# Side-chain variation in a nanobody against a Haloferax TfoX domain protein

An exposed loop flanked by helices presents a mixed chemical problem. Its polar backbone must give up water when a binder covers it, while the neighbouring surface sets aromatic rings beside charges of both signs. A nanobody faced such a site on the TfoX N-terminal domain-containing protein from Haloferax. All structures and binding outcomes described here were computational predictions, not measurements.

Target sequence: MSNVRGPNGNDGVSEESRATVETLAAAVWREAASWPAVERTALFGCPSFRANGTLFAVVSEQGLSLTSLSAESRAAVAKRHRVLPFEANGRIVGSWATVDIEPSRITELSDALRASYETACGRKREQ

Starting nanobody: QVQLQESGGGLVQAGGSLRLSCTTSGFTGSRVSLSWFRQAPGEEREFVGAIDLSNGNTYYADSVKGRFTISRDNAKNTFYLQMNSLKTEDTAVYYCAAKELDLRTQLATEYWGQGTQVTVSS

Co-folded model of the target and the binder:
């Protein structure tokens, strides 16, 4: 269990940002990898997670985006976390619930991640 | 080594019921889920439902909710798909599958049975 964020973690290099994203994606995978029909993919270069072909989570420099939460589950997350929309290419995806969370704290979002997964899992596989 | 074997497929009239079984053995990982998938001719494989053995939670595709039920018998290492109110659209080869996560290595391994045919006639 070593800390990979060395003393040069604030140099602004995209390699550090990519490593942080990968560390968060690995933490999501640790939670979800055994779940039925889960696969890790990429969406515009961001680690992404699908249940039966339907997106339920994306990891980016913005944090963890939960893409299939109900309004009720989103509200539950917002009680303890700041929830923001996802921004990409000058657009806002308001239906995605984005939380800037450290990988070591991913278990604080375990219920929300599972809720997003459960909604996605019920849908027909997307082609 | 993990082994999965399905049984219970067959021919049934629409509106009828059928129970599939999957006998399992050989899991060594810390987290295991068991799933049913199906594949109709000319279609991609489709998720039907699953049970997470670590907590007993079950999940179902929207197309089968209320009609299909997953259960298990730990003493027999068997899990079941009870299919009620069958429709001709449920005709497919049904596969038992497992996913096993090794918490030390983070490796997730998928295992698949050979499939059992379910045919629903009108």
């Amino acid at each position: 269990m070593s800390n990979v964020r060395g003393p040069n973690g604030n140099d602004g290099v995209s390699e550090e940002s990519r490593a942080t994203v990968e560390t968060l994606a690995a933490a999501v995978w640790r939670e979800a990898a055994s779940w039925p029909a889960v696969e890790r993919t990429a969406l515009f270069g961001c680690p992404s997670f699908r249940a039966n072909g339907t997106l339920f989570a994306v990891v980016s420099e913005q944090g963890l985006s939960l893409t299939s939460l109900s309004a009720e589950s989103r509200a539950a997350v917002a009680k303890r976390h700041r929830v923001l929309p996802f921004e990409a290419n000058g657009r806002i995806v308001g239906s995605w619930a984005t939380v800037d969370i450290e990988p070591s704290r991913i278990t604080e979002l375990s219920d929300a991640l599972r809720a997003s997964y459960e909604t996605a899992c019920g849908r027909k596989r997307e082609q | 080594q993990v082994q999965l074997q399905e049984s219970g497929g067959g021919l049934v009239q629409a509106g009828g019921s059928l129970r599939l079984s999957c006998t399992t053995s050989g899991f060594t990982g810390s987290r295991v889920s068991l799933s049913w998938f199906r594949q109709a001719p000319g279609e991609e494989r489709e998720f039907v439902g699953a049970i997470d053995l670590s907590n007993g939670n079950t999940y179902y595709a929207d197309s089968v909710k209320g009609r299909f039920t997953i259960s298990r018998d730990n003493a027999k290492n068997t899990f079941y798909l009870q299919m009620n109110s069958l429709k001709t659209e449920d005709t497919a080869v049904y596969y038992c599958a497992a996913k096993e996560l090794d918490l030390r290595t983070q490796l997730a391994t998928e295992y698949w049975g050979q499939g059992t045919q379910v045919t629903v006639s009108s």

Residues are numbered sequentially along each chain, without an antibody numbering scheme. On the target, a helix bearing W29, R30 and A33 led into the S34–A37 loop and on to V38. Another helix contributed R114, Y117, E118 and C121. In the starting model, binder residues S33, F47 and A50 gathered around target P36, CDR3 met the end of the first helix, and CDR2 faced the second. Each variant was made from the best design so far, the incumbent, and its mutations were carried forward only if it outranked that design.

1. S35N, in CDR1, was predicted to be damaging. The serine had only grazed target P36, yet with asparagine the nanobody could not be placed reliably on the target. A residue that makes little contact may still have little room, and the larger amide perhaps crowded this part of the interface. The starting design remained the incumbent.

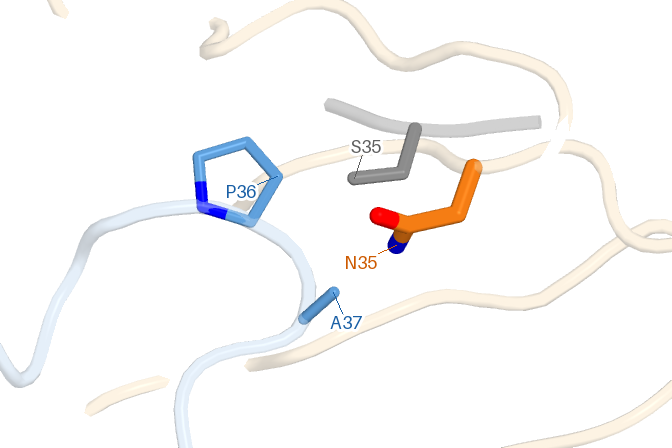
S35N is shown near target P36 and A37, with the old side chain in gray, the new one in orange and target residues in blue. The close-ups each come from a single predicted structure, whose polar contacts are dashed; some don't hold up in repeat predictions, and the text doesn't count them.

2. L101F, in CDR3, gave a better predicted binder. Leucine had rested against target A33 and S34. Phenylalanine kept those contacts and also reached W29 and R30, a turn further back along the helix. Its broad ring probably suited a surface formed by an indole, an alanine methyl group and the aliphatic stem of an arginine. This variant became the incumbent.

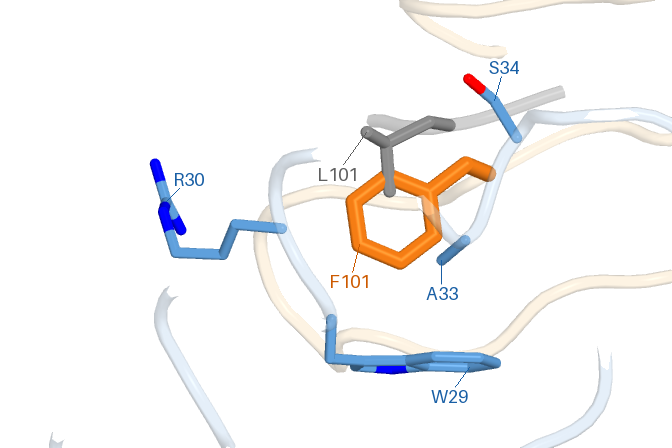
L101F is shown with target W29, R30, A33 and S34.

3. V32G, in CDR1, was predicted to be tolerated, ranking about level with the incumbent. Valine had made no consistent contact with the target. Glycine brushed target S34, but the neighbouring binder residue R31 lost its packing there. These small shifts apparently brought no net benefit, and valine was retained.

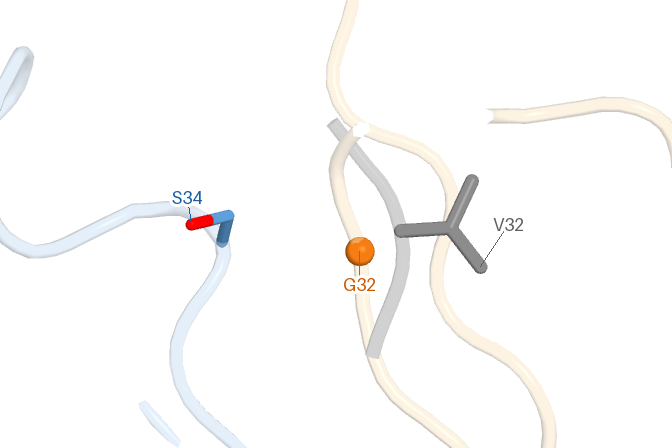
V32G is shown beside target S34.

4. S33V/Q106F, spanning CDR1 and CDR3, produced a far poorer predicted binder. Binder S33 had hydrogen-bonded to the backbone of target S34 and lain against P36. Binder Q106 had contacted target W29 and R30, bonding to W29 through its own backbone. The variant had no dependable binding geometry. Valine lacks a hydroxyl and phenylalanine adds rigid bulk, so either mutation could have been responsible. Neither was kept.

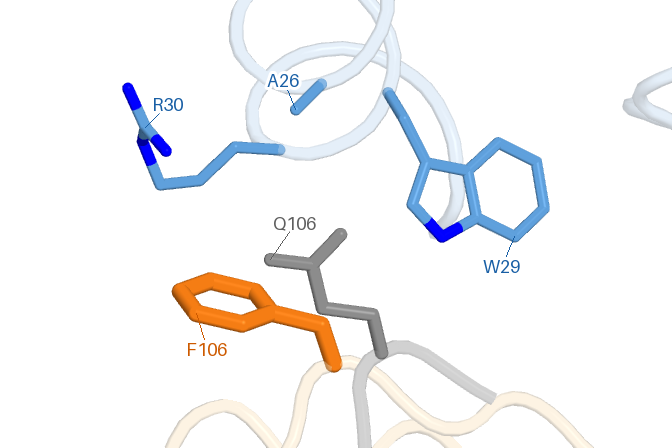
Q106F is shown with target A26, W29 and R30.

5. F101I was predicted to be damaging. The CDR3 phenylalanine had covered target W29, R30, A33 and S34, whereas the isoleucine variant yielded no convincing complex. Since leucine had also ranked below phenylalanine, hydrophobicity alone seemed insufficient here. The reach and flat face of the ring were the likelier requirements, and F101 stayed.

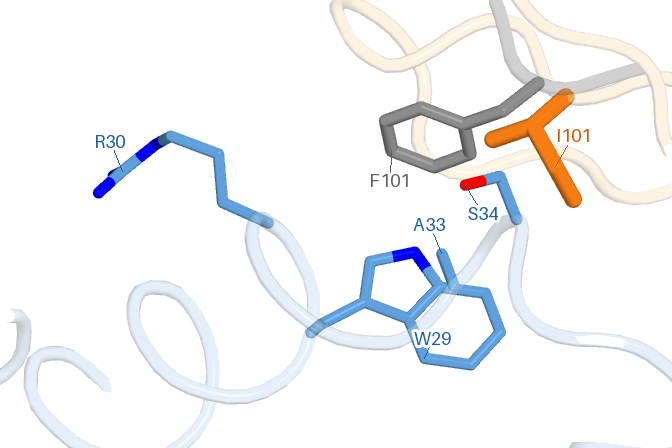
F101I is shown against target W29, R30, A33 and S34.

6. Y59D, in CDR2, made a poorer predicted binder. Tyrosine had lain across target P36, Y117 and E118 while hydrogen-bonding to R114. Aspartate formed a salt bridge with R114, but gave up the packing and brought its negative charge close to E118. Lost surface contact and repulsion plausibly outweighed the new ion pair, a common risk where opposite charges sit side by side. The mutation was discarded.

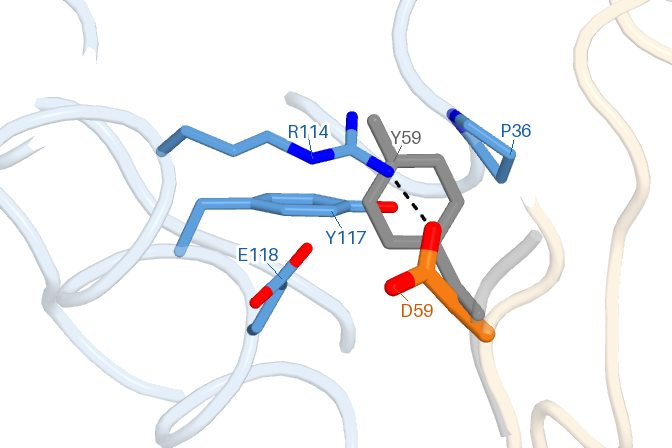
Y59D is shown with target P36, R114, Y117 and E118.

7. R31E/D52W was predicted to be severely damaging. In CDR1, R31 had bonded to the backbone of target R30 and leaned on S34. In CDR2, D52 had only skimmed target S34 and W35. With both replaced, the model found no reliable placement. Glutamate cannot stand in for arginine as a hydrogen-bond donor, and tryptophan may have been too large, but the two effects could not be separated. The incumbent stood.

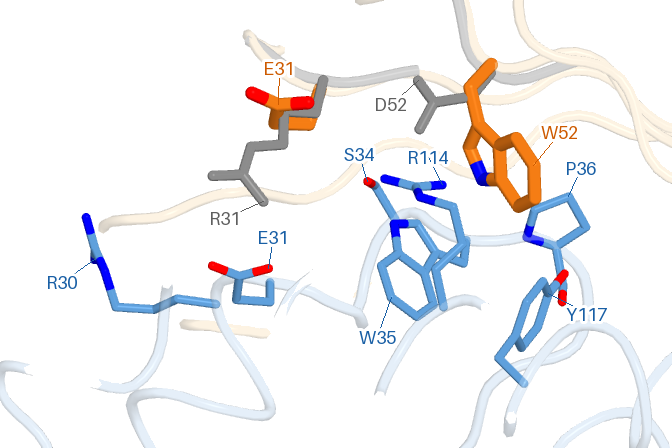
R31E/D52W is laid onto the earlier design's pose, near target R30, S34, W35, P36 and R114.

8. D52E/K99R was predicted to be advantageous. Glutamate, longer than aspartate by a methylene group, turned a marginal CDR2 contact into a hydrogen bond with target W35 and a salt bridge with R114. In CDR3, lysine had bonded to the backbone of target A33, W35 and V38. Arginine kept the A33 and V38 bonds and the contact with S34, and added packing against V38. This comparison alone could not apportion the gain, and both mutations entered the incumbent.

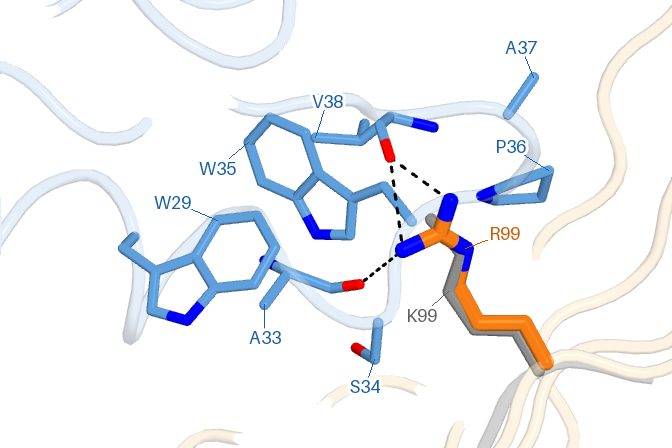
K99R is shown with target W29 and the segment from A33 to V38.

9. Y59F was predicted to be tolerated, with no clear change in rank. Removing the hydroxyl eliminated the hydrogen bond to target R114, and the ring now lay against E118 and C121 instead of P36, Y117 and E118. Set beside the aspartate result, this suggested that the aromatic ring mattered more than a polar link to R114. Tyrosine was nevertheless retained.

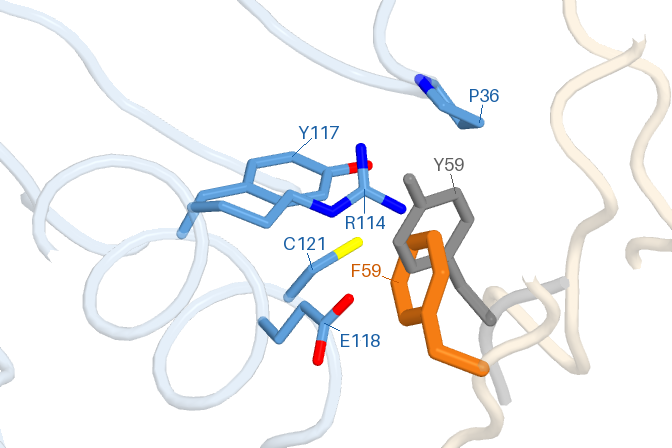
Y59F is shown among target P36, R114, Y117, E118 and C121.

10. N55Q, in CDR2, yielded a better predicted binder. Asparagine had scarcely reached target R114, whereas the longer glutamine hydrogen-bonded to it. Elsewhere, binder E52 lost its salt bridge with R114, and binder R31 lost its packing against target S34. A well-placed neutral amide can accept a bond from arginine at a lower desolvation cost than a carboxylate, which may explain why the exchange paid. Q55 was carried forward.

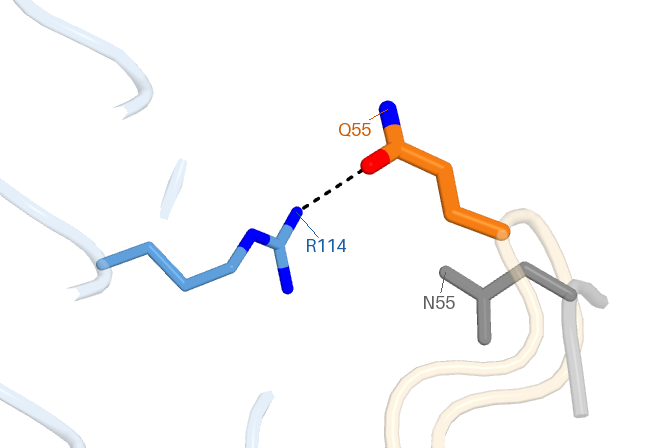
N55Q is shown beside target R114.

11. Y59T was predicted to be damaging. Tyrosine had spread over target P36, R114, Y117 and E118. Threonine preserved a hydrogen bond to R114 but packed only against C121. Its neighbours also shifted: binder Q55 lost its bond to target R114, binder E52 regained its salt bridge and met P36, and binder R31 returned to target S34. These gains did not compensate, again pointing to the value of a ring at position 59. The incumbent was unchanged.

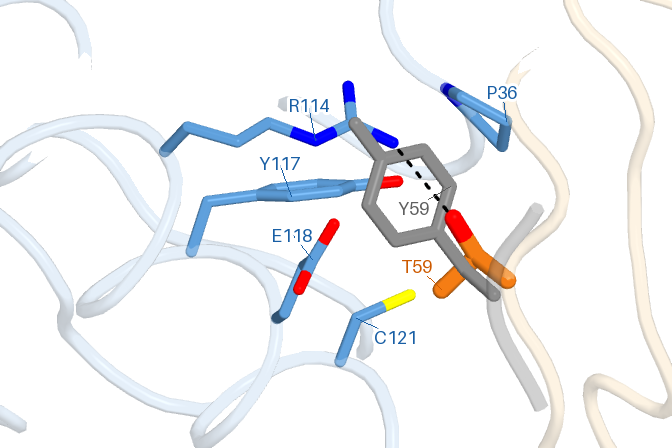
Y59T is shown with target P36, R114, Y117, E118 and C121.

12. E110T, in CDR3, gave a poorer predicted binder. Neither residue made a lasting contact with the target, and binder E52 actually gained a hydrogen bond to target W35 and a salt bridge with R114. The contacts therefore did not explain the decline, although an indirect effect on CDR3 shape or overall charge was possible. Glutamate was kept.

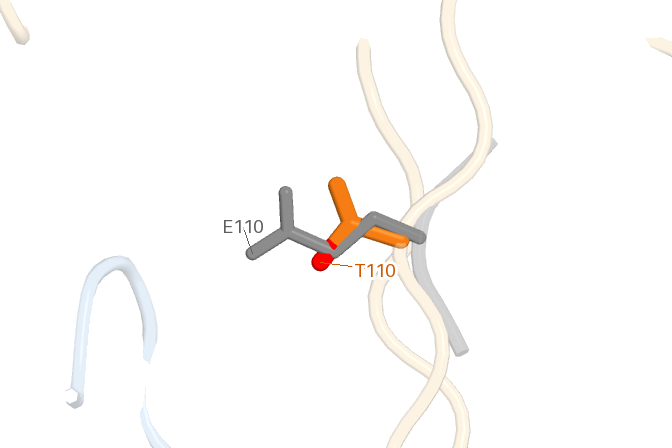
E110T is shown with no target residue close enough to be drawn.

13. E52D, a return to the starting residue, was predicted to be damaging. In the incumbent, glutamate made only glancing contact with target S34 and W35, and aspartate merely brushed W35. So small a difference explained little, though the longer chain had reached target R114 in related models. The reversion did isolate a contribution from E52, which remained in place.

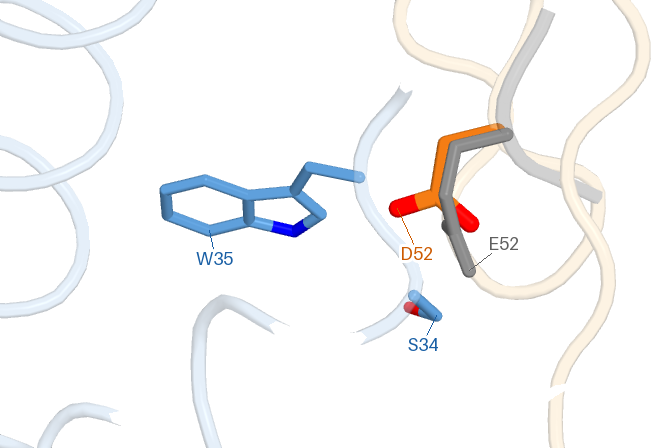
E52D is shown near target S34 and W35.

14. R99K, which also restored a starting residue, made a poorer predicted binder. Lysine bonded to the backbone of target W35 as well as A33 and V38, but packed only against S34, whereas arginine had also lain against A33 and V38. The flat guanidinium group probably offered a better combination of hydrogen bonding and surface fit. Both halves of D52E/K99R thus appeared useful in this background, and R99 was retained.

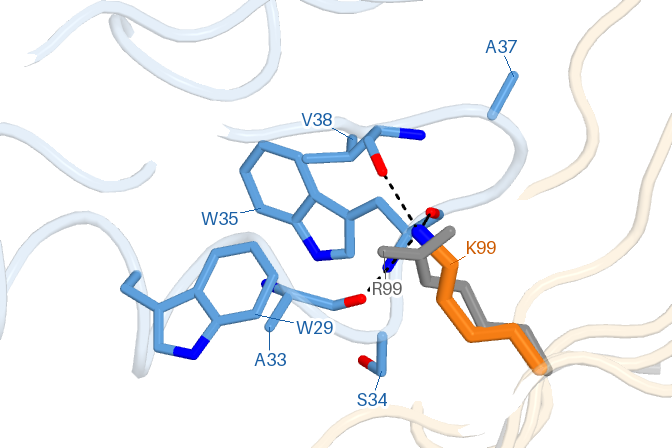
R99K is shown with target W29, A33, S34, W35, A37 and V38.

15. S35K/R99S was predicted to be strongly damaging. Binder S35 had sat at the edge of target P36, and binder R99 had held the backbone of target A33 and V38. No trustworthy complex emerged for the variant. Serine was probably too short to replace arginine, while lysine added bulk and charge where asparagine had already fared badly. Neither mutation could be blamed alone, and both were dropped.

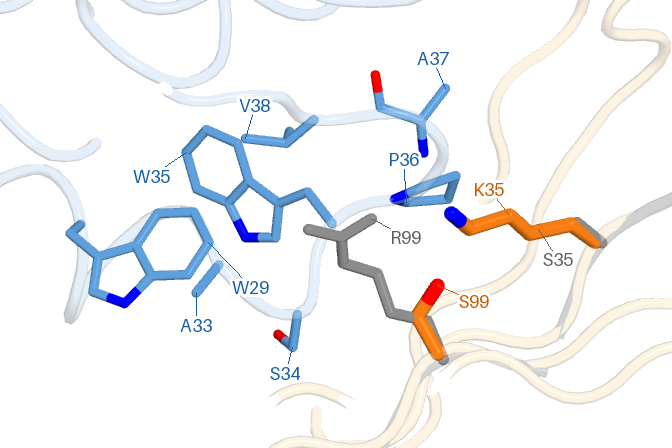
S35K/R99S is laid onto the earlier design's pose, with target W29 and A33 through V38.

16. A108S, in CDR3, resulted in a poorer predicted binder. Alanine had nestled against target W29. Serine made only faint contact with W29 and A33, and binder F101 lost its packing against target R30. A hydroxyl probably suited the indole surface less well than a plain methyl group, and the disturbance seemed to extend to the nearby phenylalanine. Alanine stayed.

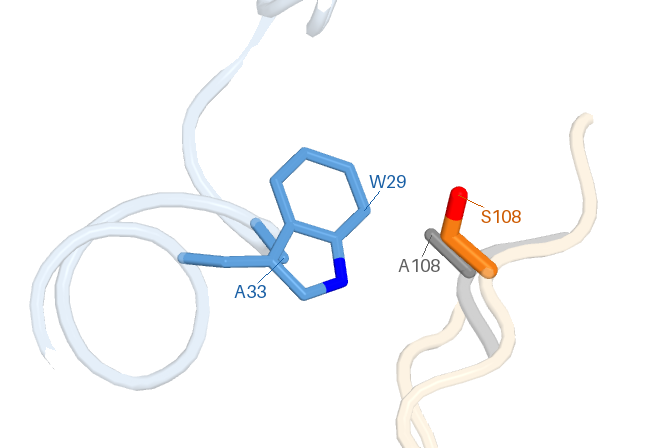
A108S is shown beside target W29 and A33.

17. R99Q gave a much poorer predicted binder. Glutamine still found partners, bonding to the backbone of target W35 and A37 and resting against P36, but arginine's bonds to A33 and V38 were gone. Arginine and lysine had both made those bonds, and both carry a positive charge that can complement the exposed carbonyls at a helix's C-terminal end. Losing that arrangement plausibly accounted for the large penalty, and the variant was rejected.

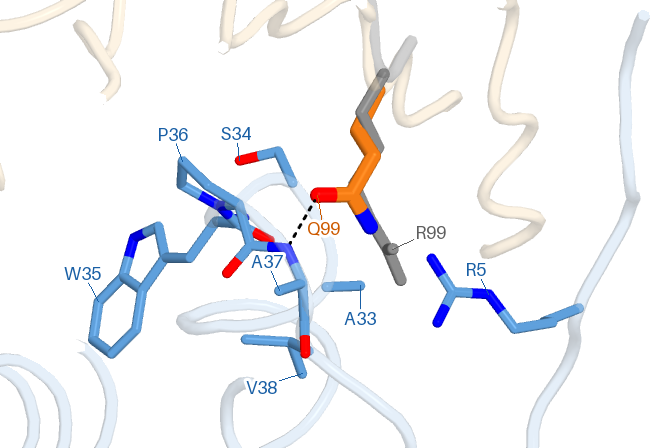
R99Q is shown with target R5 and the segment from A33 to V38.

The best design overall was variant 10, which carried D52E/N55Q/K99R/L101F. It was a far better predicted binder than the starting nanobody, and its interface was modelled with confidence.

Final nanobody: QVQLQESGGGLVQAGGSLRLSCTTSGFTGSRVSLSWFRQAPGEEREFVGAIELSQGNTYYADSVKGRFTISRDNAKNTFYLQMNSLKTEDTAVYYCAAREFDLRTQLATEYWGQGTQVTVSS

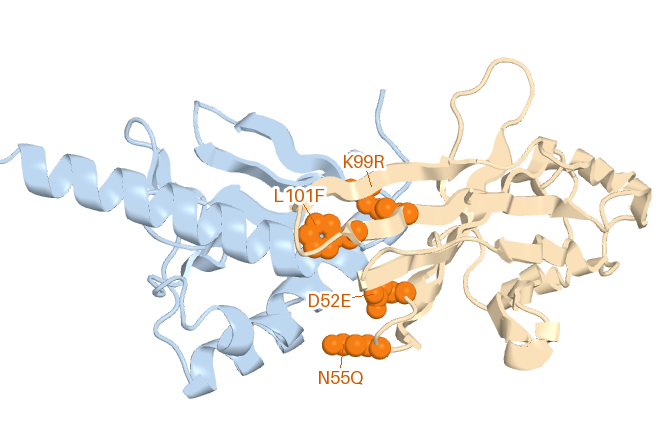
The final complex is shown with the target in pale blue, the binder in pale orange and the side chains that differ from the start as orange spheres.

Along the target's central loop, the predictions favored a long, positively charged donor at binder position 99, with arginine ahead of lysine, to engage the backbone of target A33 and V38. Binder S33, F47 and A50 surrounded target P36, while binder R31, S33 and D62 bonded to the backbone of target R30, S34 and G122, respectively. None of these supporting residues was varied alone. On the first helix, the preferred partners were nonpolar: phenylalanine at binder position 101 and alanine at 108, both against target W29, to which the backbone of binder Q106 also bonded. On the second helix, the predictions favored an aromatic ring at binder position 59 and a glutamine at 55 long enough to reach target R114, with glutamate rather than aspartate nearby at binder position 52.

The changes to avoid were a neutral residue at binder position 99, an aliphatic one at 101, a small polar or acidic one at 59, a hydroxyl at 108 and probably anything larger than serine at 35. The pairs S33V/Q106F and R31E/D52W were strongly disfavored, and E110T was disfavored despite making no steady target contact. Across the series, an added hydrogen bond or salt bridge did not improve predicted binding when it came at the cost of the broad packing supplied by binder Y59 or R99.